Student: How can a binder grip a site where exposed aromatic and aliphatic side chains sit among positively charged arginines? That is the problem posed by the minor capsid protein of Cohnella nanjingensis.

The target sequence is: MRERHVRWNIAQNPVEILLERTSKVRAGGGYRDEKSSHGPFTVRIYMASSAGANEKSSTVGTKNVSATFSLLADASADIRAGTDVTDRFEAAGVGSFEVSDVVPIMLQGEICGYQVKLEKVT

The starting minibinder is: QNPNISKSDLIIIIRLKAVEEYQKKESKESLVEALASLVKQFEDENGLDLGISSEKLAKYLSKGGSSEEALEKFFDFLEALAKSQ

Predicted starting complex, target first:
Amino acid sequence: MRERHVRWNIAQNPVEILLERTSKVRAGGGYRDEKSSHGPFTVRIYMASSAGANEKSSTVGTKNVSATFSLLADASADIRAGTDVTDRFEAAGVGSFEVSDVVPIMLQGEICGYQVKLEKVT
Amino acid sequence: QNPNISKSDLIIIIRLKAVEEYQKKESKESLVEALASLVKQFEDENGLDLGISSEKLAKYLSKGGSSEEALEKFFDFLEALAKSQ
């Protein structure tokens, strides 16, 4: 998937997100949380697993259908995951999410975009 | 059809899987076969009919001279498929 294909996929059902970033910053003899806003970014939220979507007759309940969400972003989106940084956002009509992982989409050493793993926040 | 999964969601999943196949396959011919099989497998898993034979798709993907060209043709095929009614 090249960057132009990432942009095309996003454009089919785009969502603007504003990340609320909590960063652990060294402060004296410990760490403190600093909050900041990053974005907006135009991204695509999609279902990453057919398990959440494949039970046509028996899975009328939304819990199984919505269990696995992912986010597709272009290479310019500064989305982070890790122990020192927590990114969270709300997507209207979809839910509230925390970023659990950011996996670059690599072709021949070029970053074409990001596959971002999400956890739904209760 | 599952109303909670759009055709364009399916295209994202297939395109990401196609990148994985490109990274694993050592020849254009093996990649082309894997990409055609990926579409068929995806149709079977999701109860879909995308309206193209594996043989016809493989012929289309083979027109380029390299694995990279075959992969790019596959991405363009999926985009064209999504635009069709």
């Amino acid at each position: 998937m090249r960057e132009r294909h990432v942009r095309w996929n996003i454009a089919q059902n785009p969502v603007e997100i504003l990340l609320e970033r909590t960063s652990k910053v060294r402060a004296g003899g410990g760490y403190r949380d600093e909050k900041s806003s990053h974005g907006p970014f135009t991204v695509r939220i999609y279902m990453a697993s057919s398990a959440g979507a494949n039970e046509k007759s028996s899975t009328v309940g939304t819990k199984n259908v919505s269990a696995t969400f992912s986010l597709l972003a272009d290479a310019s989106a500064d989305i982070r995951a890790g122990t020192d940084v927590t990114d969270r956002f709300e997507a209207a009509g979809v839910g509230s999410f925390e970023v659990s992982d950011v996996v670059p989409i690599m072709l021949q050493g070029e970053i074409c975009g990001y596959q971002v793993k999400l956890e739904k926040v209760t | 059809q599952n109303p909670n999964i759009s055709k364009s969601d399916l295209i994202i999943i297939i395109r990401l899987k196609a990148v994985e196949e490109y990274q694993k396959k050592e020849s254009k011919e093996s990649l082309v076969e894997a990409l055609a099989s990926l579409v068929k497998q995806f149709e079977d898993e999701n109860g879909l009919d995308l309206g193209i034979s594996s043989e016809k798709l493989a012929k289309y993907l083979s027109k380029g001279g390299s694995s990279e060209e075959a992969l790019e043709k596959f991405f363009d095929f999926l985009e064209a498929l999504a635009k069709s009614q």

Tutor: It has to cover the greasy surfaces while leaving the charges with partners or water. All structures and binding effects here come from computation, not measurement. At the start, binder helix 1 lays Ile12 and Leu16 against the target's strands and pairs Asp9 with target Arg44. Binder helix 4 sets Phe75 on target Met1 and His5, and offers acids to target Arg2 and Arg4. Each step mutates the best binder so far, called the reference.

Student: Should I prioritize p.Asp9Asn/p.Arg15Met when choosing which binders to make?

Tutor: No particular reason; predicted binding is about unchanged, and the reference stays. In helix 1, Asn9 reduces the salt bridge with target Arg44 to a hydrogen bond and leaves target Tyr46. Met15 trades arginine's contacts with target Met1, His5 and Asn9 for one with Trp8. The mutations could each be neutral or could cancel.

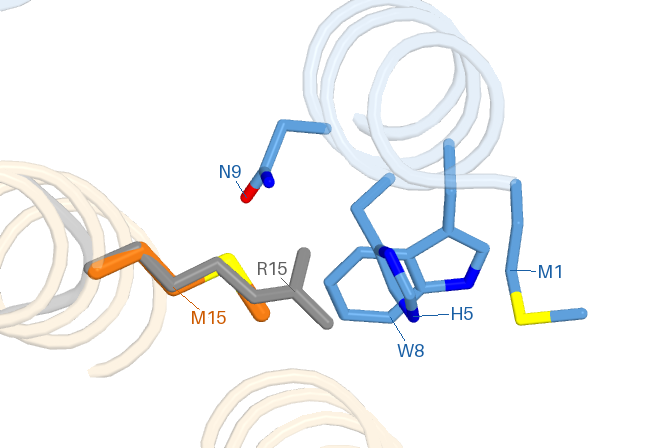
The p.Arg15Met site, with the old side chain gray, the new one orange, and target Met1, His5, Trp8 and Asn9 blue. In every panel, a dashed line is a polar contact in that particular model; the description keeps to bonds found in a majority of the models.

Student: What happens to binding in the p.Glu72Asp variant?

Tutor: It is predicted to rise sharply, and this becomes the reference. The shorter acid in helix 4 keeps the salt bridge to target Arg2 with less packing, while binder Glu68 loses its contacts with that arginine and its hydrogen bond to target Gln108. Aspartate may have less flexibility to give up on binding, but the contacts don't explain so large a gain.

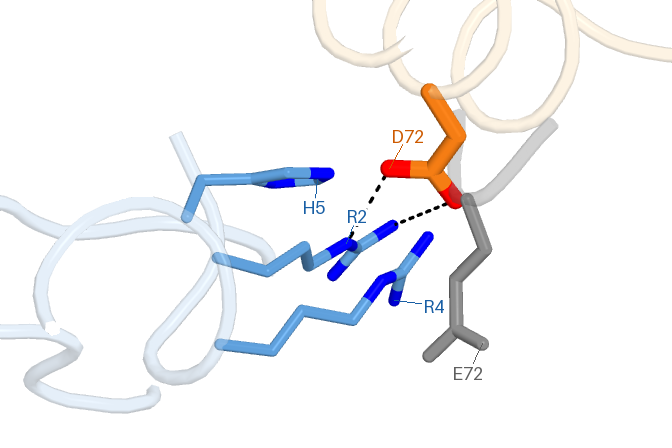
The p.Glu72Asp site with target Arg2, Arg4 and His5.

Student: Should I expect p.Ile11Val/p.Glu45Phe to boost binding?

Tutor: Yes, a boost is predicted, and both mutations carry forward. Val11 in helix 1 rests on target Trp8, as isoleucine does. In helix 2, a glutamate grazing target Ala51 becomes a ring lying against target Gly52, and binder Phe75 gains target Leu107. A flat ring may suit glycine's exposed backbone, though neither mutation is tested alone.

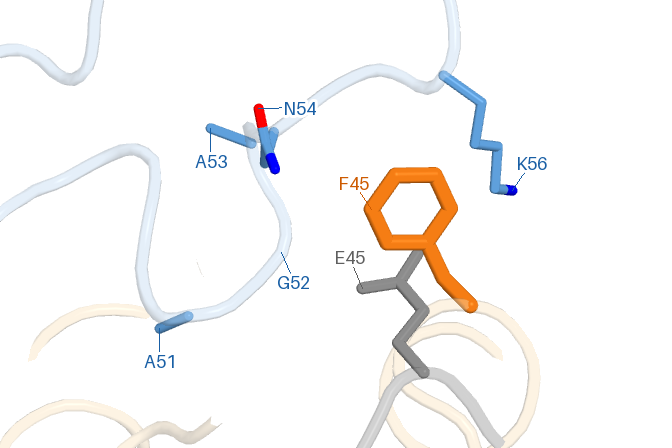
The p.Glu45Phe site with target Ala51, Gly52 and Ala53.

Student: Does the p.Arg15Met/p.Glu68Ile variant show enhanced affinity over the reference?

Tutor: Yes, predicted affinity is enhanced, making this the new reference. The binder shifts, and Met15 keeps target Met1 while giving up arginine's hydrogen bonds to target His5 and Asn9. Ile68 in helix 4 takes over glutamate's contact with target Gln108. Shedding charge near a hydrophobic patch may make burial cheaper. Since Met15 also appears in the neutral first step, with another partner, the credit remains unassigned.

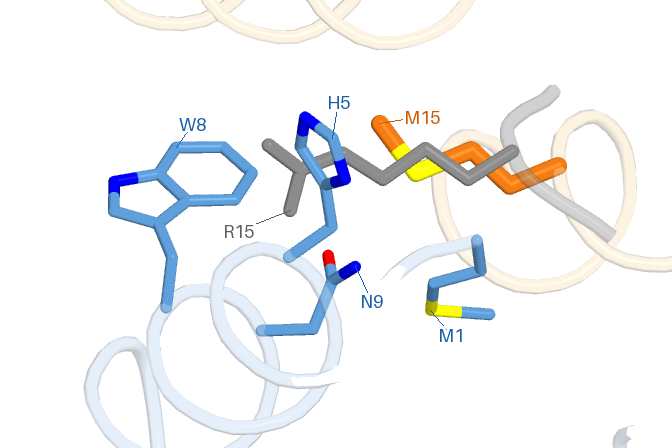
The p.Arg15Met site with target Met1, His5, Trp8 and Asn9.

Student: Is p.Ile12Trp one to prioritize?

Tutor: No, deprioritize it; predicted binding falls steeply. Binder Ile12 nestles among target Asn9, Arg44, Tyr46 and Leu72. Tryptophan reaches target Ile105 but loses Arg44, while binder Asp9 comes off target Tyr46 and binder Leu16 off target Met1. The bulky ring probably disturbs its neighbours' fit.

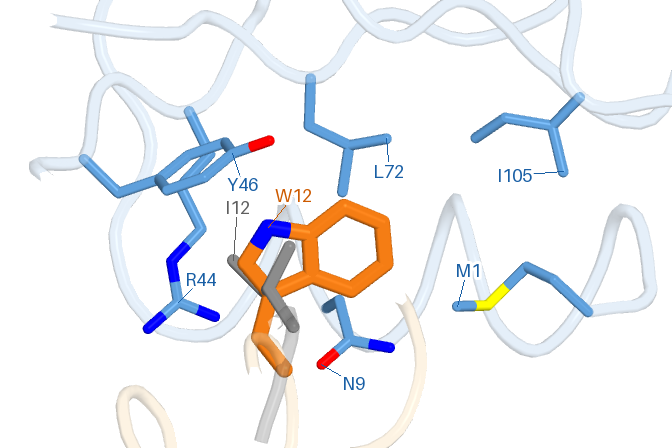
The p.Ile12Trp site with target Asn9, Arg44, Tyr46, Leu72 and Ile105.

Student: What happens to binding with p.Leu16Val/p.Lys17Tyr?

Tutor: It is expected to go down a long way. In helix 1, Leu16 spans target Met1, Ile105 and Gln115, whereas valine only brushes Met1 and Gln115. Binder Ile12 also loses target Leu72. Neither residue at binder position 17 makes a lasting contact, so valine's shorter reach is the likelier cause.

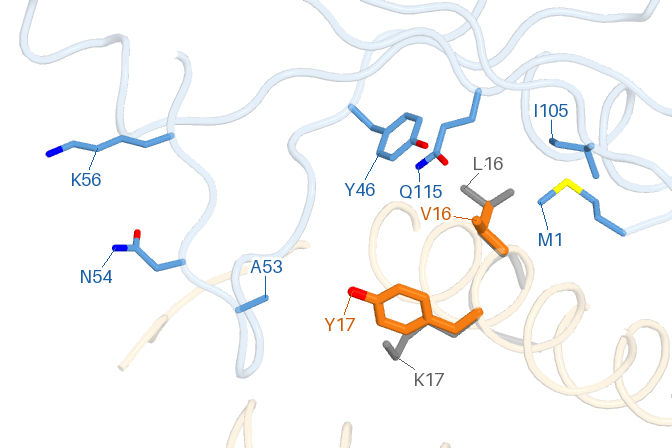
The p.Leu16Val/p.Lys17Tyr sites with target Met1, Tyr46, Ile105 and Gln115.

Student: Should I expect a boost from p.Phe75Leu?

Tutor: No, expect no real change, so Phe75 stays. Leucine still covers target Met1 and His5 but misses Leu107, while binder Met15 picks up target His5. This suggests that a smaller hydrophobic side chain can do the ring's job in helix 4.

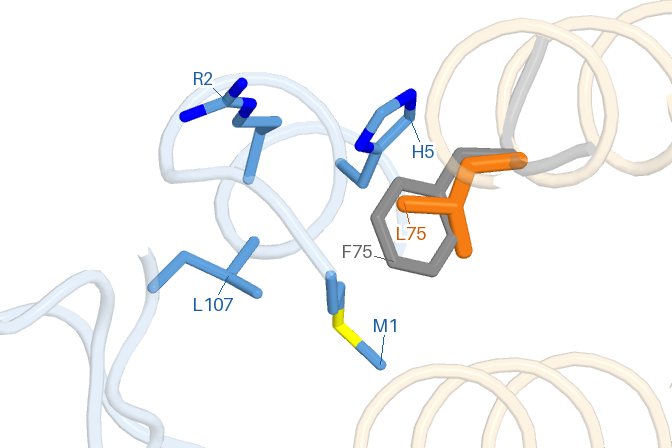
The p.Phe75Leu site with target Met1, Arg2, His5 and Leu107.

Student: Does p.Ile14Val/p.Asp76Glu enhance affinity over the reference?

Tutor: No, modelled affinity is diminished. Asp76 in helix 4 forms a salt bridge with target Arg4 and a hydrogen bond with target His5, and glutamate holds neither. Position 14 in helix 1 has no stable contact either way. The longer acid probably misplaces its charge, although a contribution from Val14 cannot be excluded.

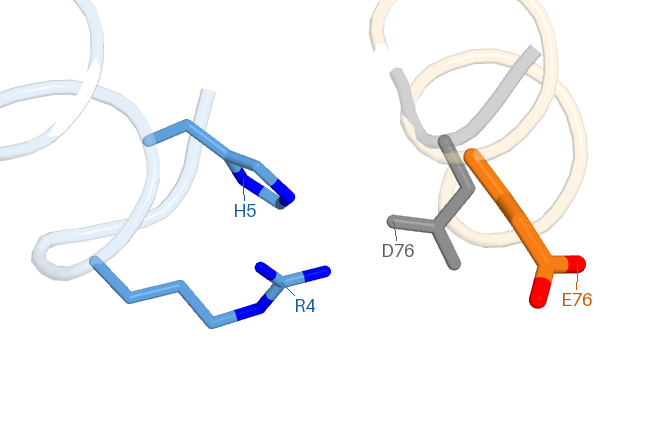
The p.Asp76Glu site with target Arg4 and His5.

Student: Should p.Asn2Phe move up my list of binders to make?

Tutor: No particular reason; computed binding is much the same, and it is not kept. Asn2, in the binder's opening loop, has no settled partner, and phenylalanine only skims target Met47, presumably burying too little surface to matter.

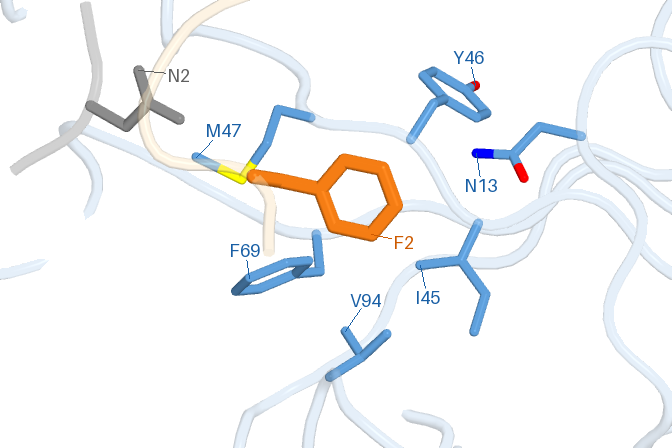
The p.Asn2Phe site, with the old binder overlaid on the new pose, near target Ile45, Tyr46 and Met47.

Student: What does p.Ser8Trp/p.Ile68Asp do to binding?

Tutor: It is predicted to go down. In helix 1, Ser8's hydrogen bond to target Arg44 gives way to tryptophan packing against the target's own Trp8 and Gln12. Binder Asp68 adds a hydrogen bond to target Gln108. However, binder Ile13 loses target Tyr46, and binder Phe75 loses target Leu107. The new contacts apparently fail to compensate, and either mutation could be responsible.

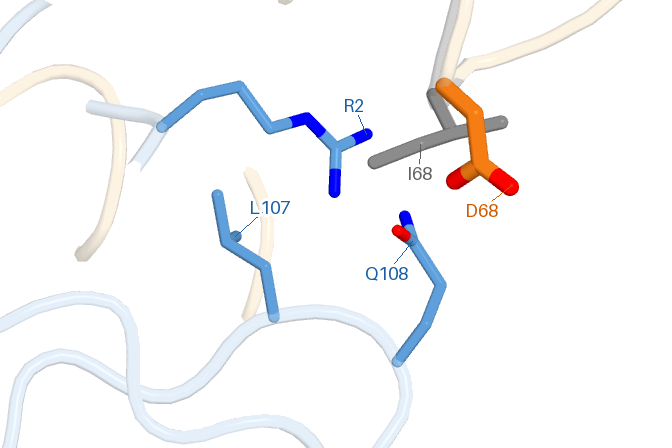
The p.Ile68Asp site with target Arg2, Leu107 and Gln108.

Student: Should I expect p.Asn2Phe/p.Phe75Leu together to boost binding?

Tutor: No, expect little change, as with each alone, and the reference stands. Binder Phe2 now grazes target Val65, and binder Leu75 again holds target Met1 and His5 without Leu107. Nothing suggests that the two cooperate.

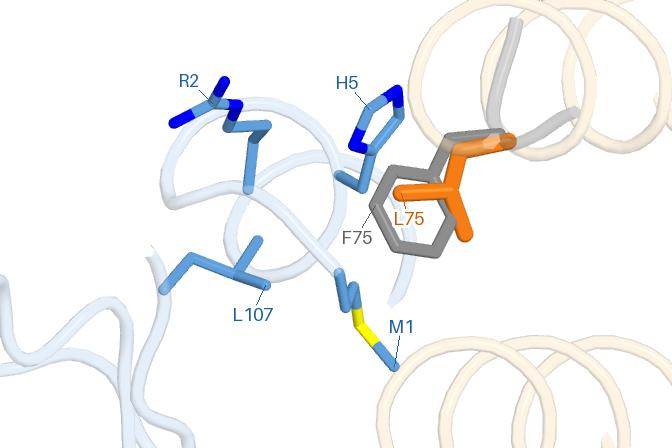
The p.Phe75Leu site in the paired variant, with target Met1, Arg2, His5 and Leu107.

Student: Is affinity enhanced in the p.Ile12Leu/p.Glu79Ile variant?

Tutor: No, it is predicted to be diminished. Binder Leu12 keeps isoleucine's partners and adds target Met1, and Ile79 in helix 4 stays on target Trp8. Yet the binder repositions, separating its Asp9, Phe75 and Lys83 from target Tyr46, Leu107 and Trp8, respectively. Leucine's different branching may reseat helix 1, but this pair doesn't isolate that effect.

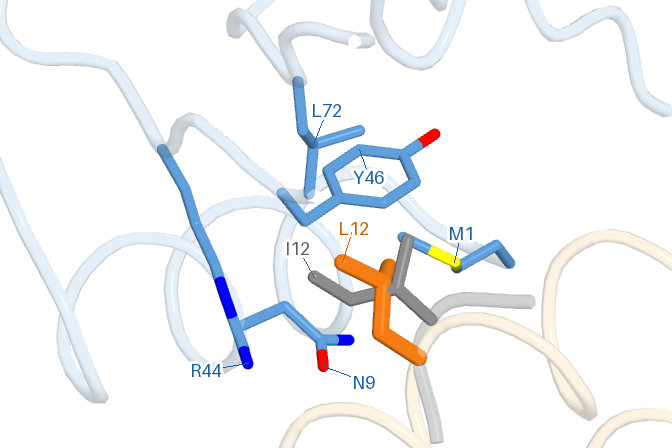
The p.Ile12Leu site with target Met1, Asn9, Arg44, Tyr46 and Leu72.

Student: Should I give priority to p.Ser8Glu/p.Asp9Tyr?

Tutor: No, deprioritize it; modelled binding falls heavily. Binder Glu8 takes over the salt bridge to target Arg44. Binder Tyr9 leans on target Met47, but lacks aspartate's hydrogen bond to that residue's backbone and its contact with target Tyr46, and the pose moves. Supplying the charge from next door seems a poor substitute for the original network.

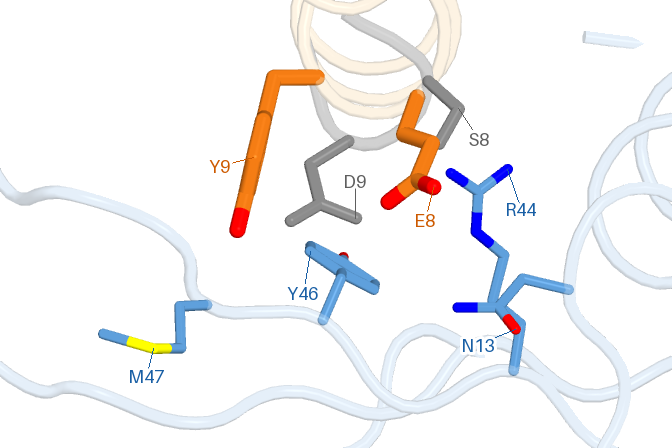
The p.Ser8Glu/p.Asp9Tyr sites with target Asn13, Arg44, Tyr46 and Met47.

Student: How does binding respond to p.Gln1Asn/p.Gln41Lys?

Tutor: It is expected to stay put, and neither mutation is kept. Position 1 at the binder's tip and position 41 in helix 2 make no persistent contact with the target before or after.

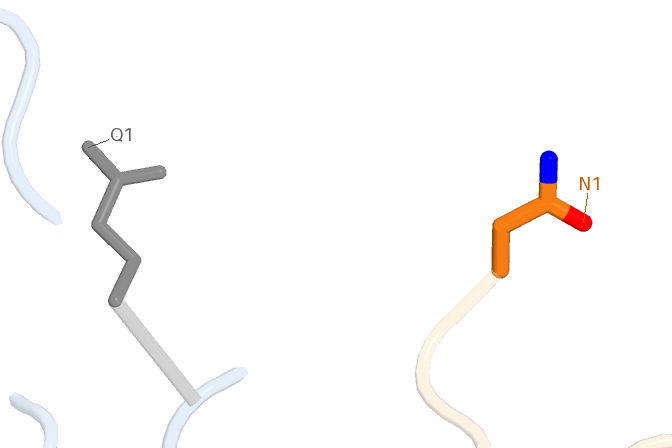
The p.Gln1Asn site, with the old binder overlaid on the new pose and no target residue near enough to draw.

Student: Would you expect p.Glu79Val/p.Lys83Leu to boost binding?

Tutor: No, the prediction is essentially level, so the reference stays. Both helix 4 positions touch target Trp8 whether charged or hydrophobic. The carbon stems of glutamate and lysine may already give that ring enough cover.

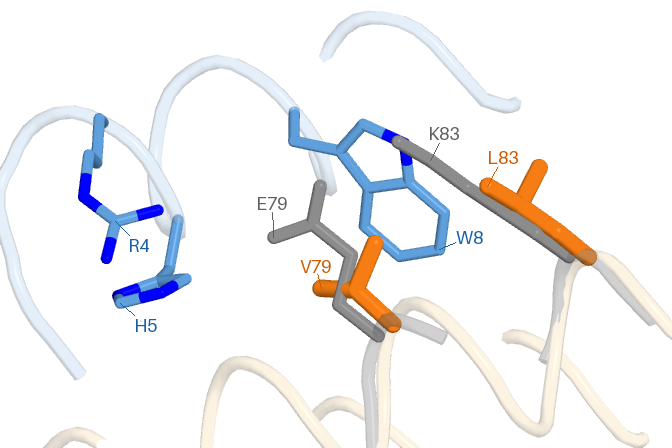
The p.Glu79Val/p.Lys83Leu sites with target Arg4, His5 and Trp8.

Student: Does p.Ile13Pro/p.Met15Tyr show higher affinity than the reference?

Tutor: No, computed affinity is greatly diminished. Binder Ile13 lies against target Tyr46 and Ala48, and proline loses both. Binder Tyr15 keeps target Met1 and adds His5, but the pose changes and binder Asp76 loses its hydrogen bond to that histidine. Proline lacks the backbone hydrogen that a helix relies on, so it plausibly distorts helix 1, though tyrosine's bulk may contribute.

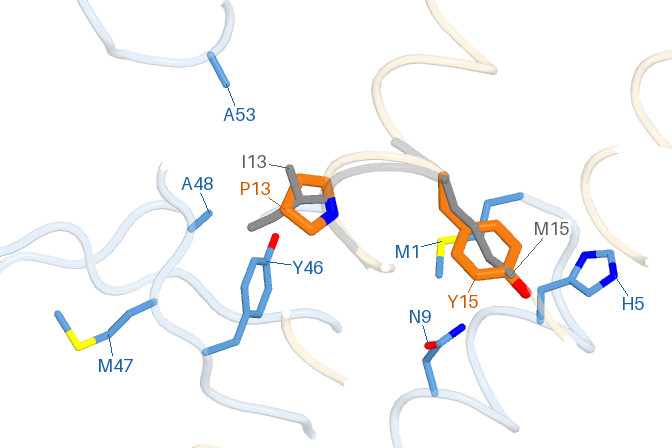
The p.Ile13Pro/p.Met15Tyr sites with target Met1, His5, Tyr46 and Ala48.

Student: Is there reason to prioritize p.Pro3Gln?

Tutor: None in particular; predicted binding is about the same, and the mutation is dropped. Pro3 in the binder's opening loop has only a glancing contact with target Val65, which glutamine loses at no apparent cost.

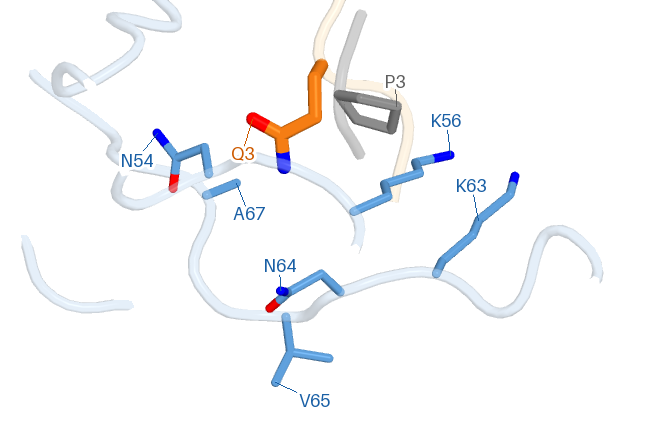
The p.Pro3Gln site with target Asn64, Val65 and Ala67.

Student: Which design comes out best overall?

Tutor: The one from the fourth step, carrying p.Ile11Val/p.Arg15Met/p.Glu45Phe/p.Glu68Ile/p.Glu72Asp. It is predicted to bind far better than the start, and its interface is modelled with confidence.

Its sequence is: QNPNISKSDLVIIIMLKAVEEYQKKESKESLVEALASLVKQFEDFNGLDLGISSEKLAKYLSKGGSSIEALDKFFDFLEALAKSQ

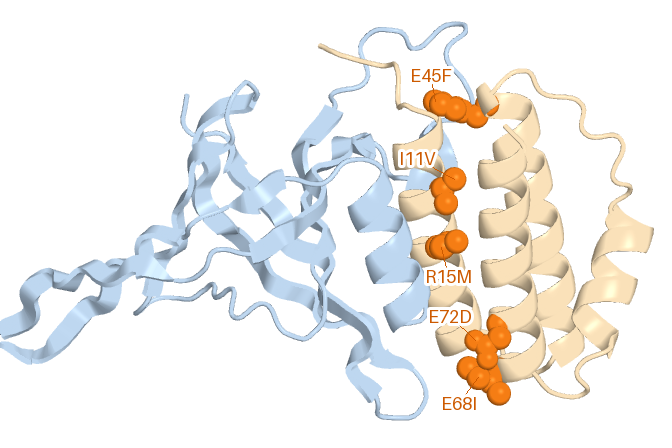
The whole final complex, with the target pale blue, the binder pale orange and side chains that differ from the start as orange spheres.

Student: So what does this target want from a binder?

Tutor: The predictions favor an unbroken helix 1 with closely fitted aliphatic side chains: Ile12 against target Tyr46 and Leu72, Ile13 against target Tyr46 and Ala48, and Leu16 reaching target Met1 and Ile105. Beside these, they favor the small polar Ser8 and Asp9 facing target Arg44.

On helix 4 they favor short acids, with Asp72 at target Arg2 and Asp76 at target Arg4 and His5. Only Asp72 has a gain demonstrated on its own, since the binder's Val11 and Phe45, and its Met15 and Ile68, are supported as pairs. Binder position 75 accepts phenylalanine or leucine, while the changes tried in the opening loop, or greasier residues at 79 and 83 together, bring nothing.

The clearest thing to avoid is tryptophan at binder position 12. With less certainty, because the mutations come paired, the predictions also argue against leucine at 12, a shorter side chain at 16, a longer acid at 76, proline at 13, and larger residues at 8 and 9.